Designing a minibinder against a putative acetyltransferase

A binder that covers a mixed surface has to solve several chemical problems at once. This site, on a putative acetyltransferase from Pseudomonadota, combines a largely nonpolar helix face with arginine side chains and loops that expose their backbone. Any polar group the binder covers gives up water and needs a partner in return. The structures and binding effects described here all come from computation, with nothing measured.

Target sequence: MTITRLNPAEPAAQILLAGLSMHLADLYGYQVDLARSTQAMQQPNVHFLGVRQDGELVGCGAVKLVEGAEAYGEIKAVFVAEAQRGRGHSRAIMQALEAHLRSVDIQLARLATGTRQPEAVALYVSLGYTPCAPFGGQQADDLTVFMQKPLGDA

Starting binder sequence: FSLKDLDPEELLEMMDELLDFDDDYTFEELLLLAKEKNPYNFEVILNIFIKIFIDYLERNGVDVSPEDIEKIERLFEKAVEKVLKERQ

Here is the predicted structure of the unmutated complex.
């Protein structure tokens, strides 16, 4: 398993991002504009990673660096192809994103997930994330879970 | 399936299956880890899993009353007590 920077626009990455979009549509009934999502992942303040197993791209994840009074990294777009789940890829992606945040002196990671993604919530709890208030102008609702984790020296 | 007959061990098994966790942790092990690493936030974390379970029941056609919610909350508390007692 290898984890490296990934161009969100390359065909294999587009397949993963489309898979995530379809998964979220199935769970929550809203659509994600893939072109807008891709452009968001290409912004200079976004670190987008791919995970490969035996040379095959099997998952991805991103972190957006958010400046302010308390700077944080917003983790986004963590997704693993269904056939490759149960092999620790999502944990490895999260650990790499957290390591990136530490390398740029950001001491706080944040994310939004949903109650209909129990496997994601369990992963984040296992990594030390705890619930927090909505951030970045996002609105609370019954299906959304906002979480954060203080990052220290690892 | 009957909400009235659900016991803590059955709840733990249902949660373990529902999470379908992409890692080596069972739900019991996740509860232990959360208590150890985040003791001050444990109750809030537990409430997220309660909310997940209630949403799951409602999506599967179970009508969950306010009385049922209180029962589910107590059932999760008993499950946590069981898990902590067995590991101590």
């Amino acid at each position: 398993m290898t984890i490296t920077r990934l161009n969100p626009a390359e065909p294999a990455a587009q397949i993963l991002l489309a898979g995530l979009s379809m998964h979220l549509a199935d769970l929550y009934g809203y659509q994600v504009d893939l072109a807008r999502s891709t452009q968001a992942m290409q912004q200079p303040n976004v670190h987008f990673l791919g995970v490969r197993q035996d040379g095959e791209l099997v998952g991805c994840g991103a972190v957006k660096l958010v400046e302010g009074a308390e700077a944080y990294g917003e983790i986004k777009a963590v997704f693993v192809a269904e056939a490759q789940r149960g092999r620790g890829h999502s944990r490895a992606i999260m650990q790499a994103l957290e390591a990136h945040l530490r390398s740029v002196d950001i001491q706080l990671a944040r994310l939004a997930t949903g109650t209909r993604q129990p496997e994601a919530v369990a992963l984040y709890v296992s990594l030390g994330y705890t619930p927090c208030a909505p951030f970045g102008g996002q609105q609370a609702d019954d299906l959304t879970v906002f979480m954060q984790k203080p990052l220290g020296d690892a | 399936f009957s909400l009235k007959d659900l016991d803590p061990e059955e709840l733990l098994e249902m949660m373990d299956e529902l999470l379908d966790f992409d890692d080596d942790y069972t739900f019991e092990e996740l509860l232990l880890l959360a208590k150890e690493k985040n003791p001050y936030n444990f109750e809030v974390i537990l409430n997220i899993f309660i909310k997940i379970f209630i949403d799951y029941l409602e999506r599967n056609g179970v009508d969950v009353s306010p009385e049922d919610i209180e029962k589910i909350e107590r059932l999760f508390e008993k499950a946590v007590e069981k898990v902590l007692k067995e590991r101590q």

The 88-residue binder lays side chains from its first three helices across the target helix running from P118 to S126 and its surroundings. The loop after binder helix 1 meets target residues G86 to R91. Each mutant is compared with the baseline, the best design up to that point.

For L19V, in binder helix 1, the model predicts improved binding. Valine rests against target P118 and A122 just as leucine does, so the contacts do not explain the gain, although a shorter side chain may fit this face more easily. L19V enters the baseline.

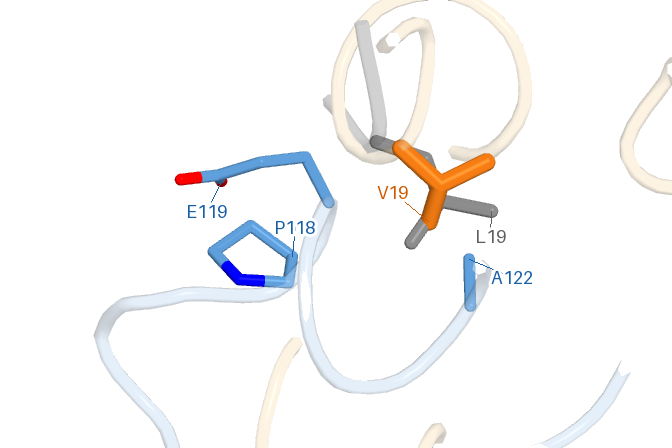
Binder mutation L19V near target P118, E119 and A122, with the old side chain in gray, the new one in orange and target residues in blue. Dashes in these pictures mark polar contacts in a single prediction; some don't hold up in repeat predictions, and the text doesn't count them.

Once N38Y, N41S and I52A are introduced together, the binder is expected to bind about as before. Both loop positions still touch target T130, and the tyrosine also reaches G128. In helix 3, alanine keeps target P118 but loses T115 and V121, while binder I48 picks up V121. Gains and losses may cancel, and the baseline stays.

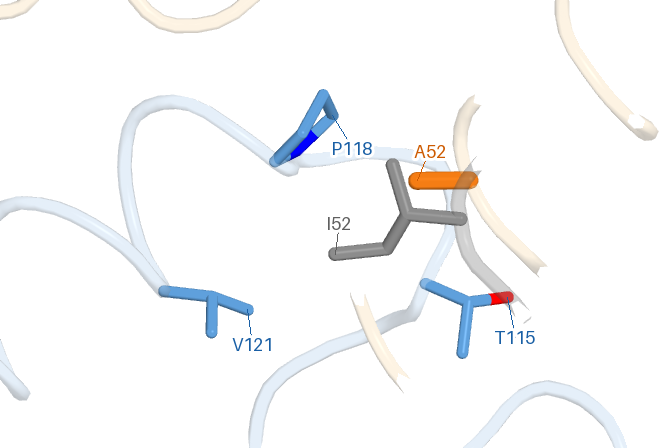
Binder mutation I52A near target T115, P118 and V121.

Against the baseline, the combination of D22W, A34V and F49S likely loses on binding, and by a wide margin. The model cannot place this mutant on the target with confidence. Tryptophan removes the binder loop's salt bridge from D22 to target R91, and serine removes the helix 3 ring that covers target V121, A122 and V125. Binder A34, in helix 2, only grazes V125 to begin with. The damage cannot be assigned to any single mutation, and none is kept.

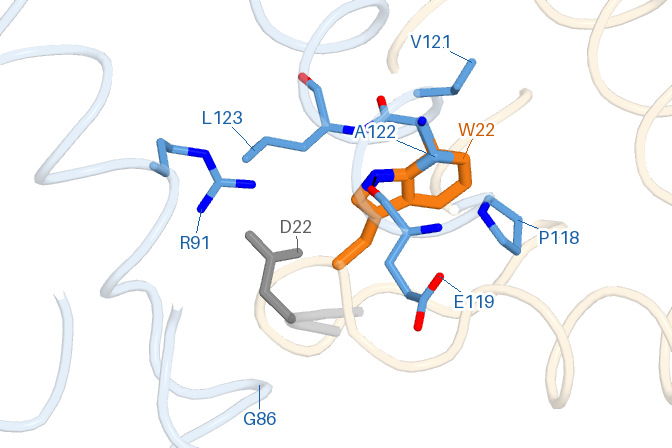
Binder mutation D22W with target G86, R91, P118, E119, V121, A122 and L123.

Carrying I45T, in helix 3, the modelled complex appears more stable than the baseline. Isoleucine touches target V125 and P131, whereas threonine touches only V125, and binder F49 loses contact with A122. Reduced packing does not account for a gain, but a smaller, partly polar side chain may suit this spot. I45T is carried forward.

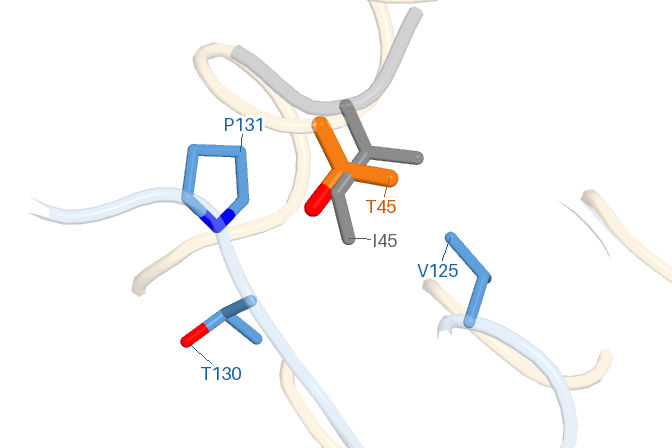
Binder mutation I45T near target V125, T130 and P131.

With F49I, predicted binding weakens. The phenylalanine extends from helix 3 to target V121 and V125, while isoleucine makes no lasting contact with the target. Binder K51 gains contacts with target T115 and D142, evidently too little to compensate. Both side chains are hydrophobic, so reach and shape seem to be what matter. F49 stays.

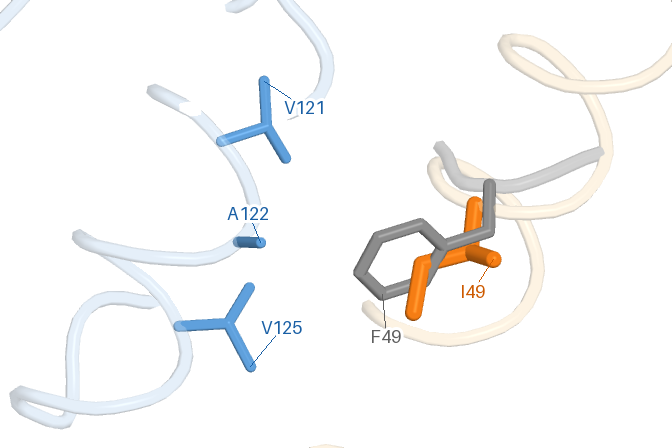
Binder mutation F49I near target V121, A122 and V125.

The F21V change, in the loop after helix 1, is computed to be roughly neutral for binding. Valine keeps target A122 and L123 but lets go of E119, and binder D22 gains a hydrogen bond to the backbone of target G86. This ring appears dispensable, but the tie leaves the baseline unchanged.

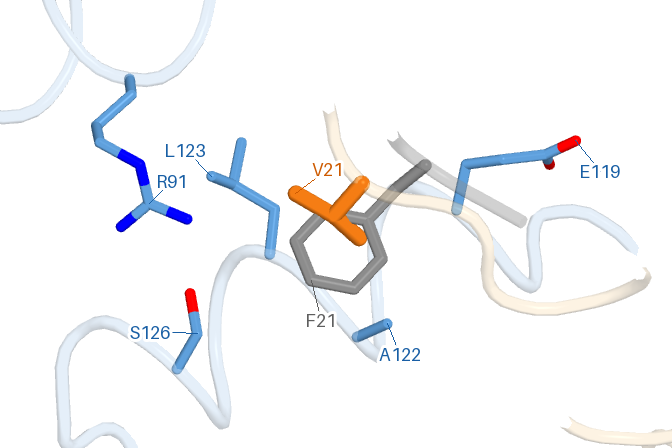
Binder mutation F21V with target R91, E119, A122, L123 and S126.

The model's verdict on D55N is impaired binding. Aspartate in helix 3 forms a salt bridge with target R116, whereas asparagine makes a hydrogen bond to T115 instead. Since the two side chains are nearly the same size, the lost charge is the likely cause, especially with the binder's positive R59 also close to R116. D55 is retained.

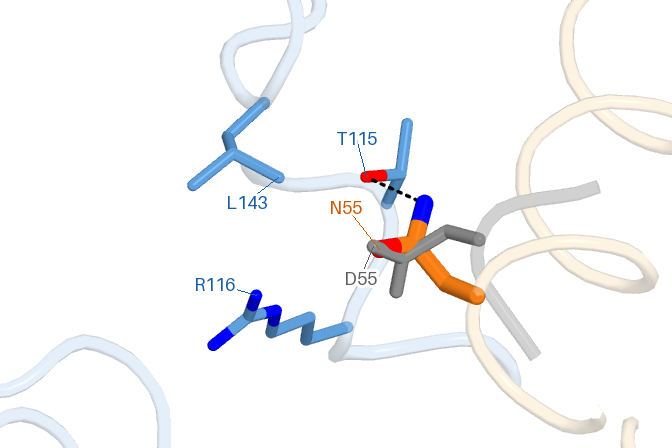
Binder mutation D55N near target T115, R116 and L143.

Once D22T is in place, the binder is predicted to hold the target much as before. In this comparison the loop aspartate simply lies against target G86, and threonine does the same. A small polar residue seems adequate here even without a charge. The baseline keeps D22.

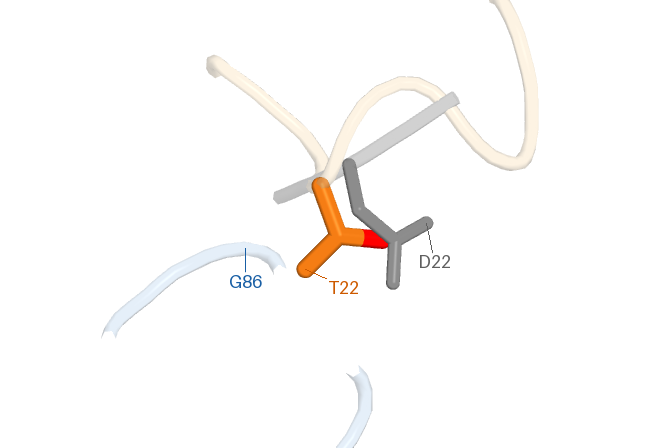
Binder mutation D22T beside target G86.

Against the baseline, F21P likely ties on binding. Proline touches target E119 but gives up A122 and L123, while binder N41 shifts from target T130 to P131. Valine and proline preserve different parts of the ring's footprint with the same result, which suggests that this packing contributes little. The proline is set aside.

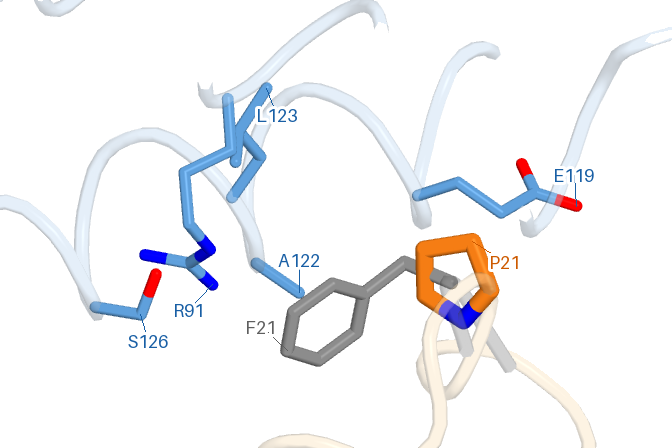
Binder mutation F21P with target R91, E119, A122, L123 and S126.

With both F21G and K51R, the computed complex appears more stable than the baseline. Glycine only brushes target G86 and E119, while its neighbor D22 gains hydrogen bonds to the backbone of target G86 and S90. In helix 3, where lysine scarcely reaches target T115, arginine lies against it and hydrogen bonds to the backbone of D142 and T144.

A guanidinium group can donate to several carbonyl oxygens at once, and glycine may let the binder loop settle closer to the target. Either could explain the gain, since neither is tested alone. Both join the baseline.

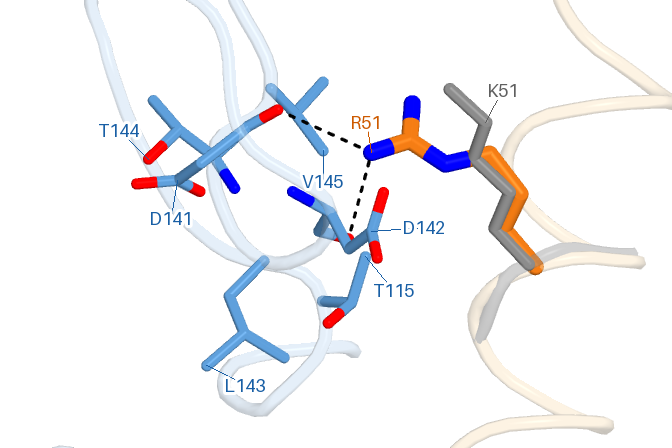
Binder mutation K51R with target T115, D141, D142, L143, T144 and V145.

With Y25E and L30H, binding is expected to weaken. The loop tyrosine lies on target S126, and glutamate trades that contact for a salt bridge with R91. In helix 2, leucine spans target A122, V125 and S126, but histidine touches only A122. The binder loop also gains backbone hydrogen bonds to target G86 and R87. The new polar links apparently fail to repay the lost cover on the target helix, though the two mutations cannot be separated. Both are dropped.

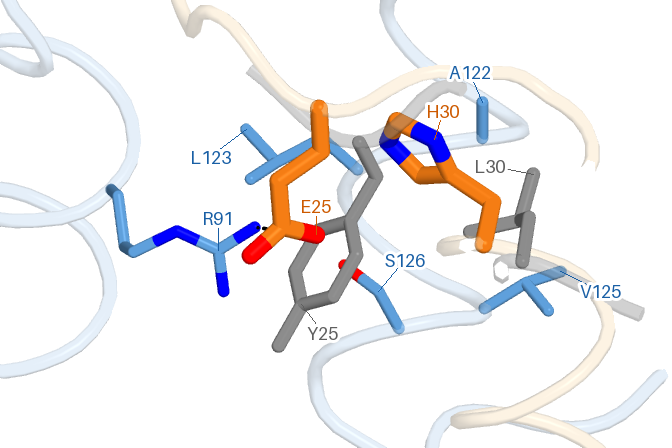
Binder mutations L30H and Y25E with target R91, A122, L123, V125 and S126.

Together, S2K, D23A and I48V are predicted to help binding. Binder position 2 has no regular target contact in either form, and V48 in helix 3 meets target P131 and V145 as isoleucine does. At loop position 23, alanine gives up a salt bridge with target R91 and a hydrogen bond to S126, but touches A122 and bonds to R91 through its own backbone. Binder D22 adds a backbone bond to R91 as well, and a bond to the backbone of target G88.

Exposed salt bridges compete with water, so a closer backbone fit may be worth more here. The credit belongs to the set, and all three pass into the baseline.

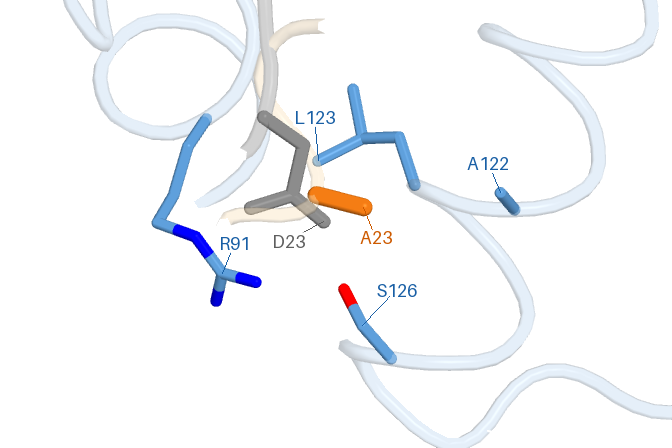
Binder mutation D23A near target R91, A122, L123 and S126.

For K85R, the model indicates essentially unaltered binding. The position lies in binder helix 4, where neither side chain engages the target, and the charge is conserved. The mutation is not kept.

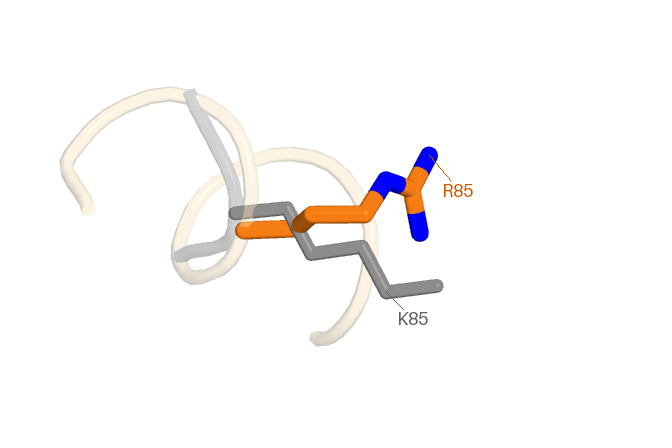
Binder mutation K85R, with no target residue near enough to be drawn.

Once L33I and V44A are made, the binder is expected to bind about as well as the baseline. In helix 2, leucine rests on target S126, whereas isoleucine only skims V125 and S126. In helix 3, alanine still reaches target P131. These positions seem to tolerate modest changes in shape, and the baseline stands.

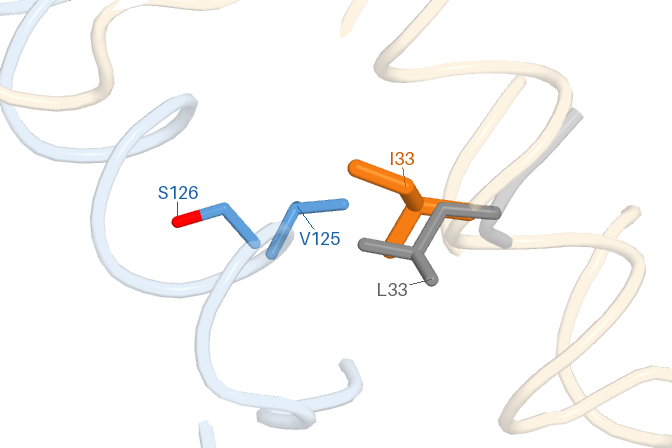
Binder mutation L33I near target V125 and S126.

Against the baseline, the mutant with E36R, V44A and K71Y likely ties on binding. Binder positions 36 and 71, in helices 2 and 4, make no persistent target contact before or after, and A44 again touches target P131. A methyl group appears sufficient there. None of these mutations is carried forward.

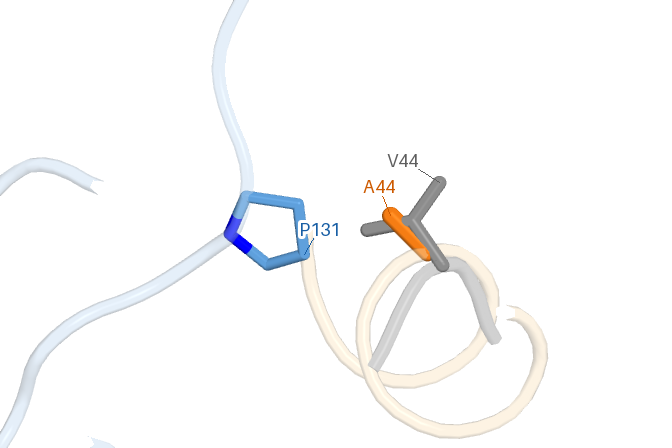
Binder mutation V44A beside target P131.

The best design overall carries S2K, L19V, F21G, D23A, I45T, I48V and K51R. It is predicted to bind far better than the starting design, with a confidently modelled interface.

Final binder sequence: FKLKDLDPEELLEMMDELVDGDADYTFEELLLLAKEKNPYNFEVTLNVFIRIFIDYLERNGVDVSPEDIEKIERLFEKAVEKVLKERQ

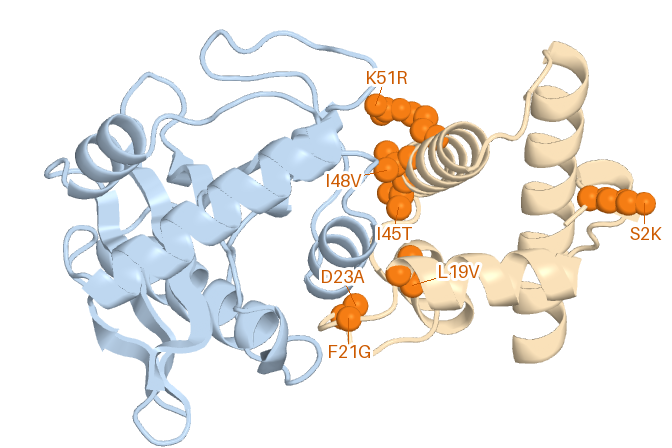
The whole final complex, with the target in pale blue, the binder in pale orange and the side chains that differ from the start as orange spheres.

On the target's nonpolar face, the predictions favor a large ring at binder position 49 to reach V121 and V125, with L18, Y25, L30 and I52 completing the cover. Around these, compact side chains do well: valine at 19 and threonine at 45 each improve predicted binding alone, and valine at 48 belongs to a favorable set.

At the polar margins, the predictions favor a negative charge at binder position 55, opposite target R116, and, less certainly, arginine at 51 to engage the backbone of target D142 and T144. The binder loop fares best as G21, D22 and A23, small residues that accompany close hydrogen bonding to target G86 through R91. They disfavor shortening F49, neutralizing D55, and trading the packing of Y25 and L30 for polar contacts, even when the trade brings a new salt bridge.